# Substitutions in a minibinder against a Mucilaginibacter uracil-DNA glycosylase-like protein

Target, a uracil-DNA glycosylase-like domain-containing protein from Mucilaginibacter (possibly a single domain): MTKKAFKPIIDSSARILILGSMPGEQSLTEQQYYANKRNAFWQIMFDVFNAGKHLTDYQDKTNLLRRNDIGLWDVFASCEREGSLDVNIRNGMVNDFETLFKTHPQIRLILFNGSTSYKSFKKQMALTSDMLYGVMPSTSPANTVAYQIKLTAWSAALKQF

Starting design, a 76-residue minibinder: MSEEKMTITLKEFQELLESFMEIMKANGFDIKFVEFSGDKIKLSFIIKSKETGITVRMDALFNKDGTVDVHITIKN

Predicted structure:
């Protein structure tokens, strides 16, 4: 069954682009980035940018990212996959990053949410010498690394740019 | 080349990392690369001065007992 990813959440002022591989099943069902409550992504964003204060409304969540010059997208525009595991991704079509970078010239840092997004992006795009990147511990509930370790890595990358 | 090694708590590492990054940024260093490795639960930073070319590498290995092995390498 072909799955389609979302449009990016990004303003022209974005300095940091965060890339996953493809939305999970809960995210596709709800049409929201990182909708699975066990995914650490939003908790990390609240801890880094909102003093730990939880936001419930999705538009408040996405506005938090926009105010902090953070864009969201995924590497794949569409793929075939059973379930939500990145290992099951097949026949993926990659998003048009050339156009994104042309229209968002202030992006200086790309943060890959897990190694799959990094590996998939690198197959299609060469990073320029002016672009910085980080391969972050995946926020997926499948990643059993302790939350505080994930937060330490994400916080360091997000706060230094 | 200089090296520094230490074993500290996770809380101490978080404080060290925050101070270290502030000092590096104030001295004209930019983060070149950040990588997390799930194999050993390891976080690696490569930080470089645009002006001098000096490279600083920090490797943090997160241990099961709640400590962090930190290895800092400076290459001129």
């Amino acid at each position: 069954m072909t799955k389609k990813a979302f449009k990016p959440i990004i303003d022209s002022s974005a300095r940091i682009l965060i890339l996953g591989s493809m939305p999970g099943e809960q995210s596709l069902t709800e049409q929201q980035y990182y909708a699975n409550k066990r995914n650490a992504f939003w908790q990390i964003m609240f801890d880094v940018f909102n003093a730990g204060k939880h936001l419930t409304d999705y538009q408040d969540k996405t506005n938090l990212l926009r105010r902090n010059d953070i864009g969201l997208w995924d590497v794949f525009a569409s793929c075939e996959r059973e379930g939500s595991l990145d290992v099951n991704i097949r026949n993926g079509m990659v998003n048009d990053f050339e156009t994104l970078f042309k229209t968002h010239p202030q992006i200086r840092l790309i943060l890959f949410n897990g190694s799959t997004s990094y590996k998939s992006f690198k197959k299609q795009m060469a990073l320029t010498s002016d672009m910085l990147y980080g391969v972050m511990p995946s926020t997926s509930p499948a990643n059993t690394v302790a939350y505080q370790i994930k937060l330490t890595a994400w916080s360091a990358a997000l706060k230094q740019f | 080349m200089s090296e520094e090694k230490m074993t500290i708590t996770l809380k101490e590492f978080q404080e060290l990392l925050e101070s270290f990054m502030e000092i590096m940024k104030a001295n004209g260093f930019d983060i070149k690369f950040v990588e997390f490795s799930g194999d050993k639960i390891k976080l690696s930073f490569i930080i470089k001065s645009k002006e001098t070319g000096i490279t600083v590498r920090m490797d943090a290995l997160f241990n099961k007992d709640g400590t962090v092995d930190v290895h800092i390498t400076i290459k001129n």

The site comprised the target's strand around Val135, the loop containing Pro137 and Val145, and the helix from Gln148 to Gln160. The binder faced it with its first helix and three strands. Residues numbered above 130 belong to the target, and the rest to the binder. Nothing was measured: all structures were predicted, and effects on binding were judged from how a model rated each interface.

Step 1. Phe36→Asp replaced a residue in the binder's second strand that made a backbone hydrogen bond with target Val135 and packed against Met136, Pro137, Val145 and Ile149. The modelled interface deteriorated sharply, and the binder could no longer be placed reliably. A small, charged carboxylate was probably a poor match for this nonpolar patch.

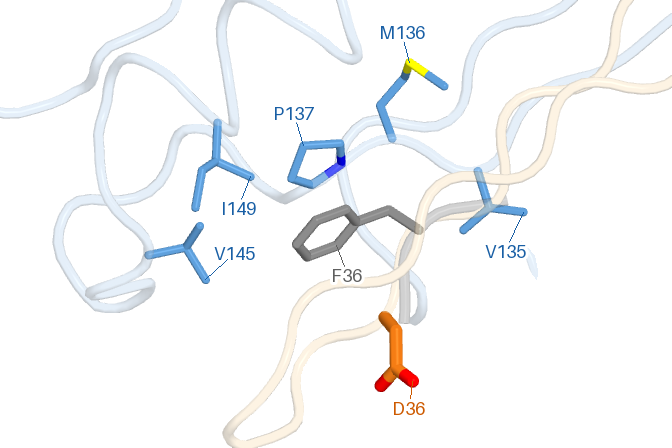
Phe36→Asp overlaid on the earlier pose near Val135, Met136, Pro137, Val145 and Ile149, with the old side chain gray, the new one orange and target residues blue. Only one of the repeated predictions is pictured each time, with dashes for its possible hydrogen bonds; the text follows the consensus of the predictions, so the two can differ.

Step 2. Ile41→Phe changed a third-strand residue that rested on target Ile149. The substitution was expected to hurt. Phe41 found no consistent partner, and although binder Lys25 gained a hydrogen bond to the Lys159 backbone, the Val34–Tyr133 and Phe36–Val135 backbone bonds were lost, as was Phe36's contact with Ile149. The bulky ring may have disturbed the pairing of binder and target strands.

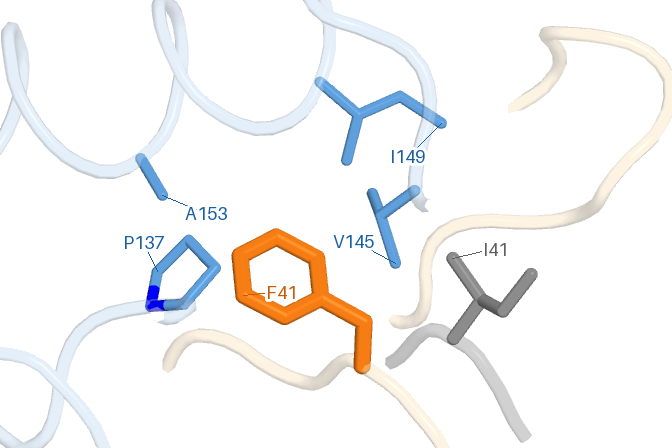
Ile41→Phe with target Pro137, Val145, Ile149 and Ala153.

Step 3. Phe36→Tyr added a hydroxyl to the ring lying against target Met136, Pro137, Val145 and Ile149. The modelled interface deteriorated. Tyr36 touched only Val135 and Pro137 and lacked the backbone bond, while the Gln14–Gln148 and Val34–Met136 contacts also disappeared. The patch apparently accommodated a longer, more polar ring poorly.

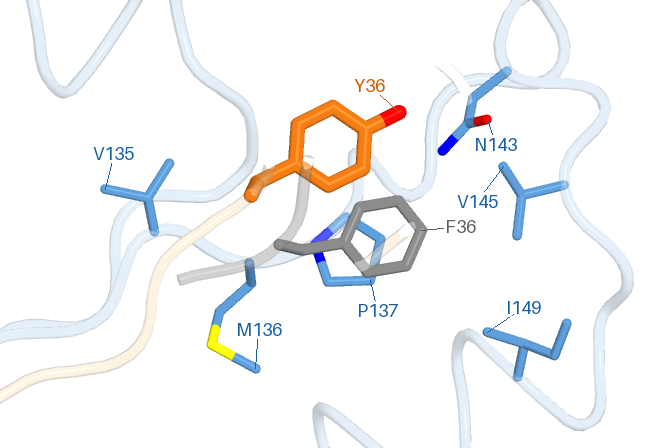
Phe36→Tyr with target Val135, Met136, Pro137, Asn143, Val145 and Ile149.

Step 4. Phe62→Tyr altered a fourth-strand residue that packed against target Ile149. This was predicted to hurt binding. Tyr62 kept that contact, but binder Phe36 lost Val145 and Ile149, suggesting that the hydroxyl unsettled the neighboring nonpolar cluster.

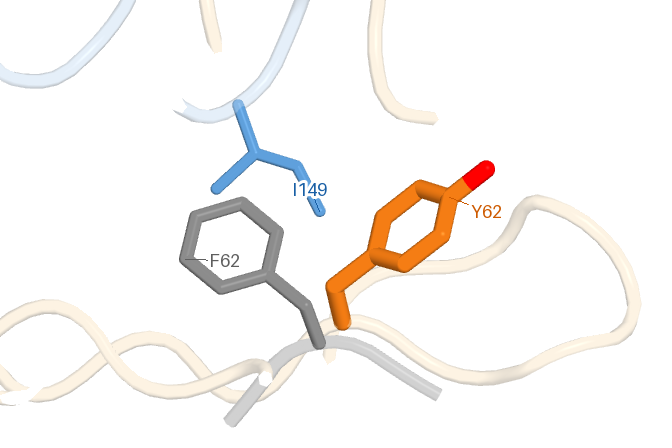
Phe62→Tyr beside target Ile149.

Step 5. Ile41→Leu shifted the branch point of a side chain touching target Ile149. The modelled interface improved, and the variant became the working design. Leu41 packed against Val145 instead, and binder Glu35 gained contact with Val135. Leucine's shape probably let it reach the loop without the bulk of phenylalanine.

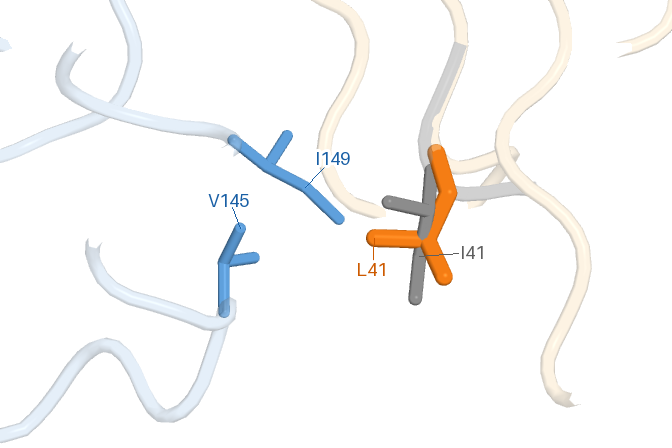
Ile41→Leu with target Val145 and Ile149.

Step 6. Ile31→Leu made the same exchange in the second strand, where the isoleucine lay against target Gln160. It was expected to help and joined Leu41 in the working design. Leu31 still met Gln160 and binder Leu10 reached Gln148, but Phe33 and Val34 lost their links to Tyr133, and Phe45 left Ala156. These mixed changes did not explain the gain.

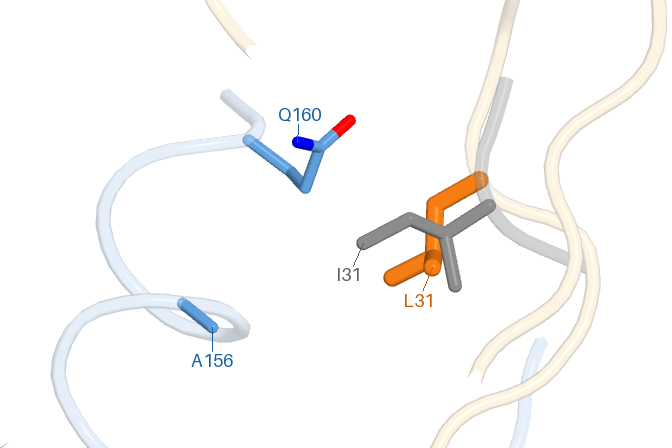
Ile31→Leu with target Ala156 and Gln160.

Step 7. Phe13→Asn removed a ring on the binder's helix that packed against target Thr152. A large deterioration followed in the model, which found no dependable binding arrangement. The small polar amide probably could not replace the ring's packing between the two helices.

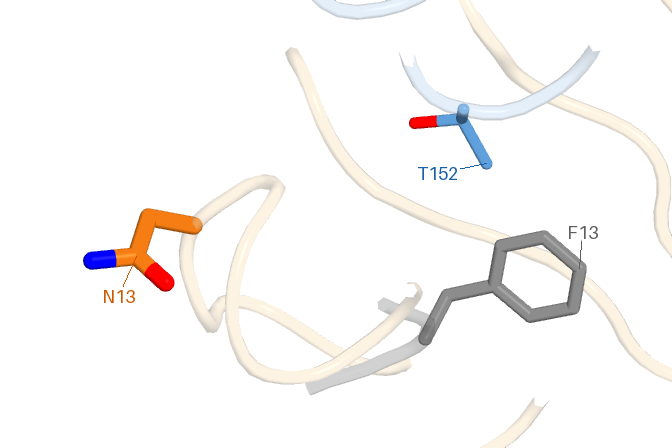
Phe13→Asn overlaid on the earlier pose beside target Thr152.

Step 8. Leu17→Lys changed a helix residue that by then only grazed target Thr152 and Ala156. The substitution was expected to hurt considerably. Lys17 packed against Ala156, and the Phe33–Tyr133 and Phe45–Ala156 contacts returned, so lost contacts were not the explanation. Placing a charge in nonpolar surroundings may have been the cost.

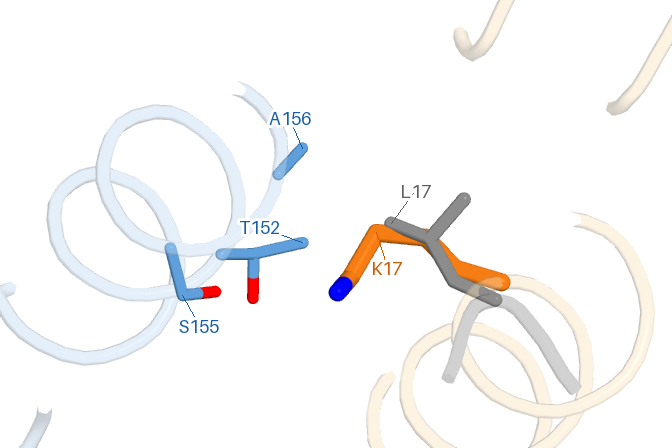
Leu17→Lys with target Thr152, Ser155 and Ala156.

Step 9. Phe36→Leu put an aliphatic side chain where the ring spanned target Met136, Pro137, Val145 and Ile149. The modelled interface deteriorated greatly. Leu36 retained only Pro137 and Val145, the backbone bond to Val135 went, and binder Glu35 also left Val135, although Phe33 and Phe45 regained their contacts. Together with aspartate and tyrosine, this suggested that the patch needed both the breadth and the nonpolar character of phenylalanine.

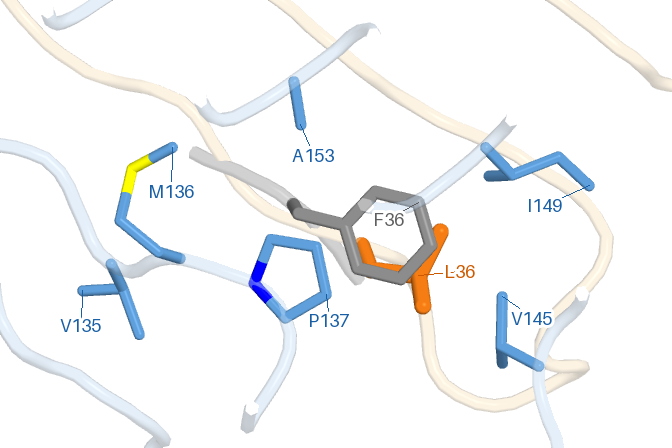
Phe36→Leu with target Val135, Met136, Pro137, Val145, Ile149 and Ala153.

Step 10. Val34→Ala shortened a second-strand residue that packed against target Met136 and made a backbone hydrogen bond with Val135. Predicted binding suffered heavily. Ala34 merely brushed Val135 and Glu35 lost contact with it, though Phe45 recovered Ala156. Valine's branched side chain favors strands and probably helped hold the backbone in position for pairing.

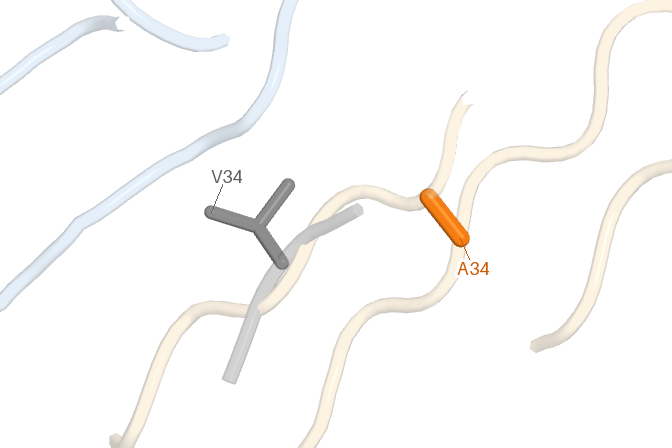
Val34→Ala with the old binder overlaid on the new pose and no target residue near enough to be drawn.

Step 11. Gln14→Lys replaced a helix residue that hydrogen-bonded to target Gln148 and Thr152 and also packed against the latter. The modelled interface deteriorated markedly. Lys14 kept only the Gln148 bond, while Phe33 and Phe45 again recovered their contacts. An amide can both donate and accept hydrogen bonds, and probably suited Thr152 better than a longer, charged donor.

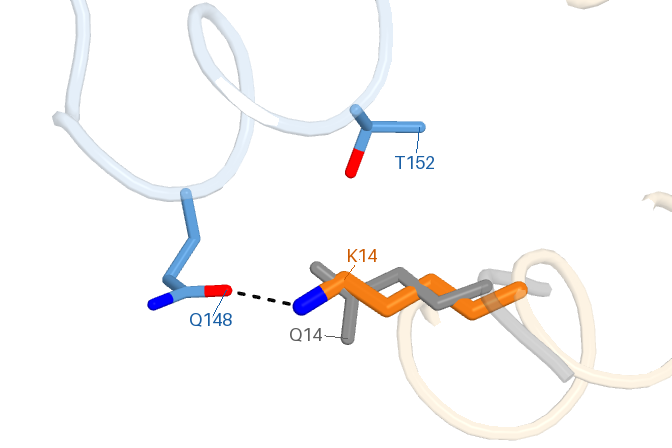
Gln14→Lys with target Gln148 and Thr152.

Step 12. Leu31→Phe enlarged the side chain resting on target Gln160. The change was expected to hurt. Phe31 kept that contact, and both Phe33 and Val34 regained their links to Tyr133, leaving the result unexplained by contacts. The rigid ring may have fitted less comfortably than leucine.

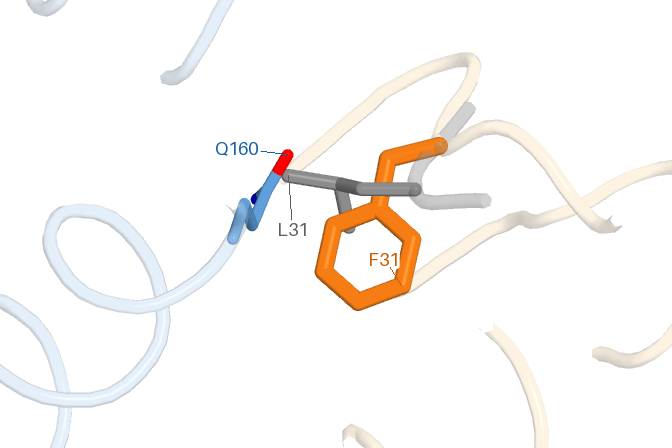
Leu31→Phe beside target Gln160.

Step 13. Phe33→Thr changed a second-strand residue that had no persistent target contact in the working design. The modelled interface improved substantially, and Thr33 was carried forward with both leucines. It packed against target Tyr133, and Lys25–Gln160, Val34–Phe161 and Phe45–Ala156 contacts formed. Gln14 gave up its Gln148 bond and its packing on Thr152. A smaller, strand-favoring residue may have let the binder settle closer to the end of the target's helix.

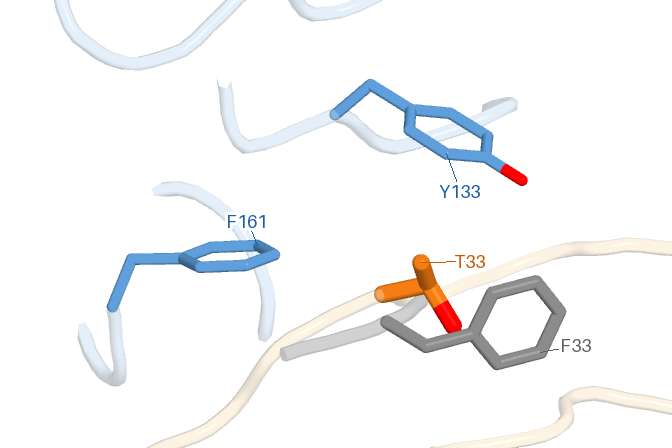
Phe33→Thr with target Tyr133 and Phe161.

Step 14. Phe13→Lys put a long, charged side chain in place of the ring on target Thr152. This was expected to hurt severely, and no reliable placement emerged. As with asparagine, the likely cause was the loss of a large nonpolar surface, which may also have supported the binder's own core.

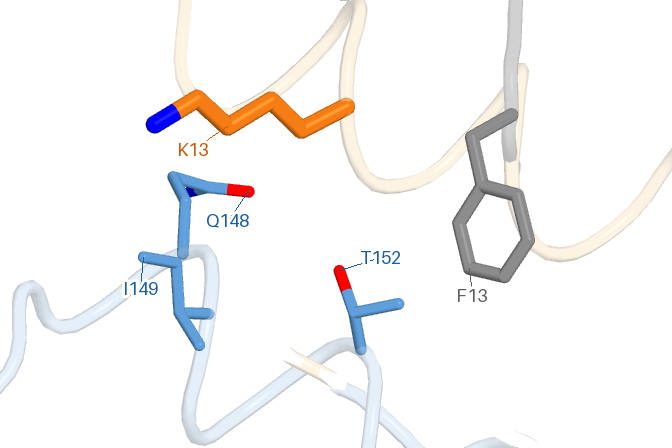
Phe13→Lys overlaid on the earlier pose near target Gln148, Ile149 and Thr152.

Step 15. Leu31→Ala trimmed a residue that now touched both target Gln160 and Phe161. The modelled interface deteriorated steeply, leaving the binder's position uncertain. A methyl group was probably too short to reach these residues. With isoleucine and phenylalanine also behind leucine, both size and shape appeared to matter.

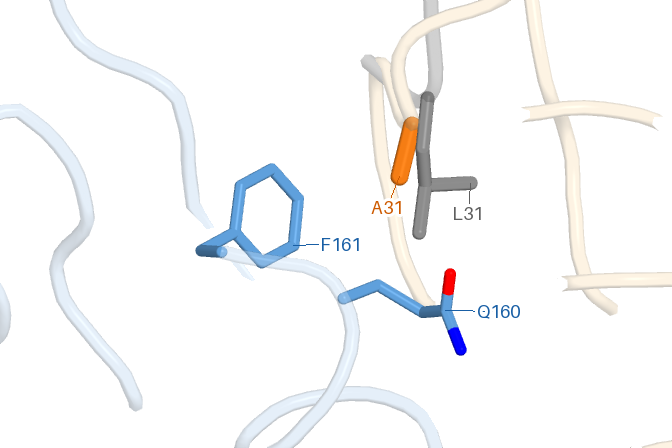
Leu31→Ala overlaid on the earlier pose near target Gln160 and Phe161.

Step 16. Phe45→Ile replaced a third-strand ring that packed against target Ala156. The substitution was expected to hurt. Ile45 scarcely reached Ala156, Leu31 and Val34 both lost Phe161, and Leu10 left Gln148. Val34 gained Ala157, and Gln14 recovered its Gln148 bond and Thr152 packing. The shorter side chain probably left space over the small alanine unfilled.

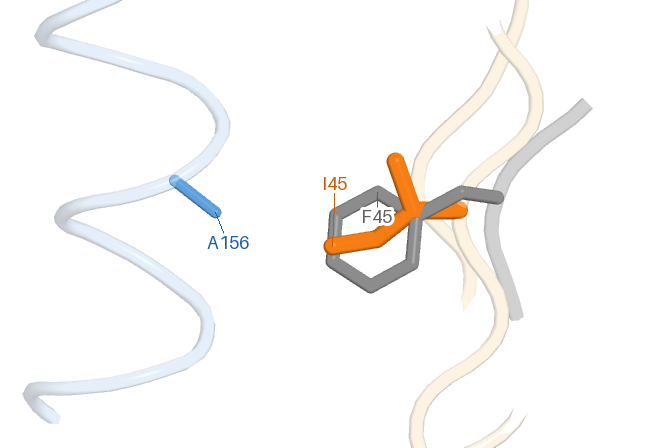
Phe45→Ile beside target Ala156.

The best design overall came from step 13 and carried Ile31→Leu, Phe33→Thr and Ile41→Leu. Its interface was predicted with confidence and was greatly improved over the start in the model.

Final design: MSEEKMTITLKEFQELLESFMEIMKANGFDLKTVEFSGDKLKLSFIIKSKETGITVRMDALFNKDGTVDVHITIKN

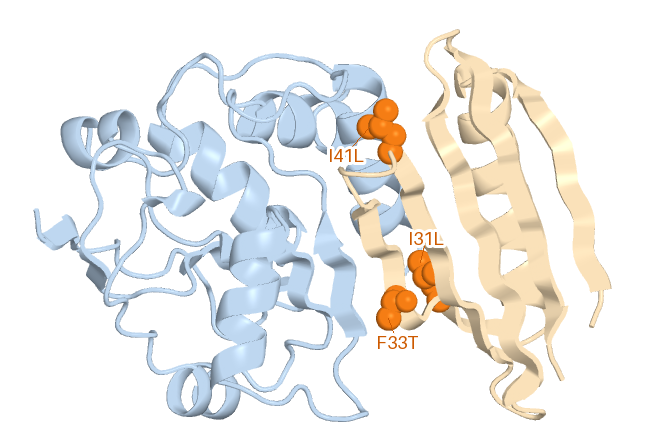
The final complex, with the target pale blue, the binder pale orange and side chains that differ from the start as orange spheres.

Along the target's strand, the predictions favored backbone pairing of binder Val34 and Phe36 with Val135, with a small threonine at position 33 against Tyr133. The nonpolar patch of Met136, Pro137, Val145 and Ile149 was best covered by Phe36, supported by Leu41 and Phe62. Along the target's helix, the model preferred Phe13 and a hydrogen-bonding Gln14 at Thr152, nonpolar Leu17 and Phe45 at Ala156, and Leu31 at Gln160 and Phe161. Binder Leu10, Met21, Lys25, Glu35 and Leu43 also made contacts, but were not varied.

The predictions argued against the charged or polar replacements tried at binder positions 13, 14, 17 and 36, tyrosine at 62, phenylalanine at 31, 33 or 41, and smaller side chains at 31, 34, 36 or 45. Overall they favored an intact strand pairing flanked by closely fitted nonpolar side chains, and extra contacts alone did not ensure a better modelled interface.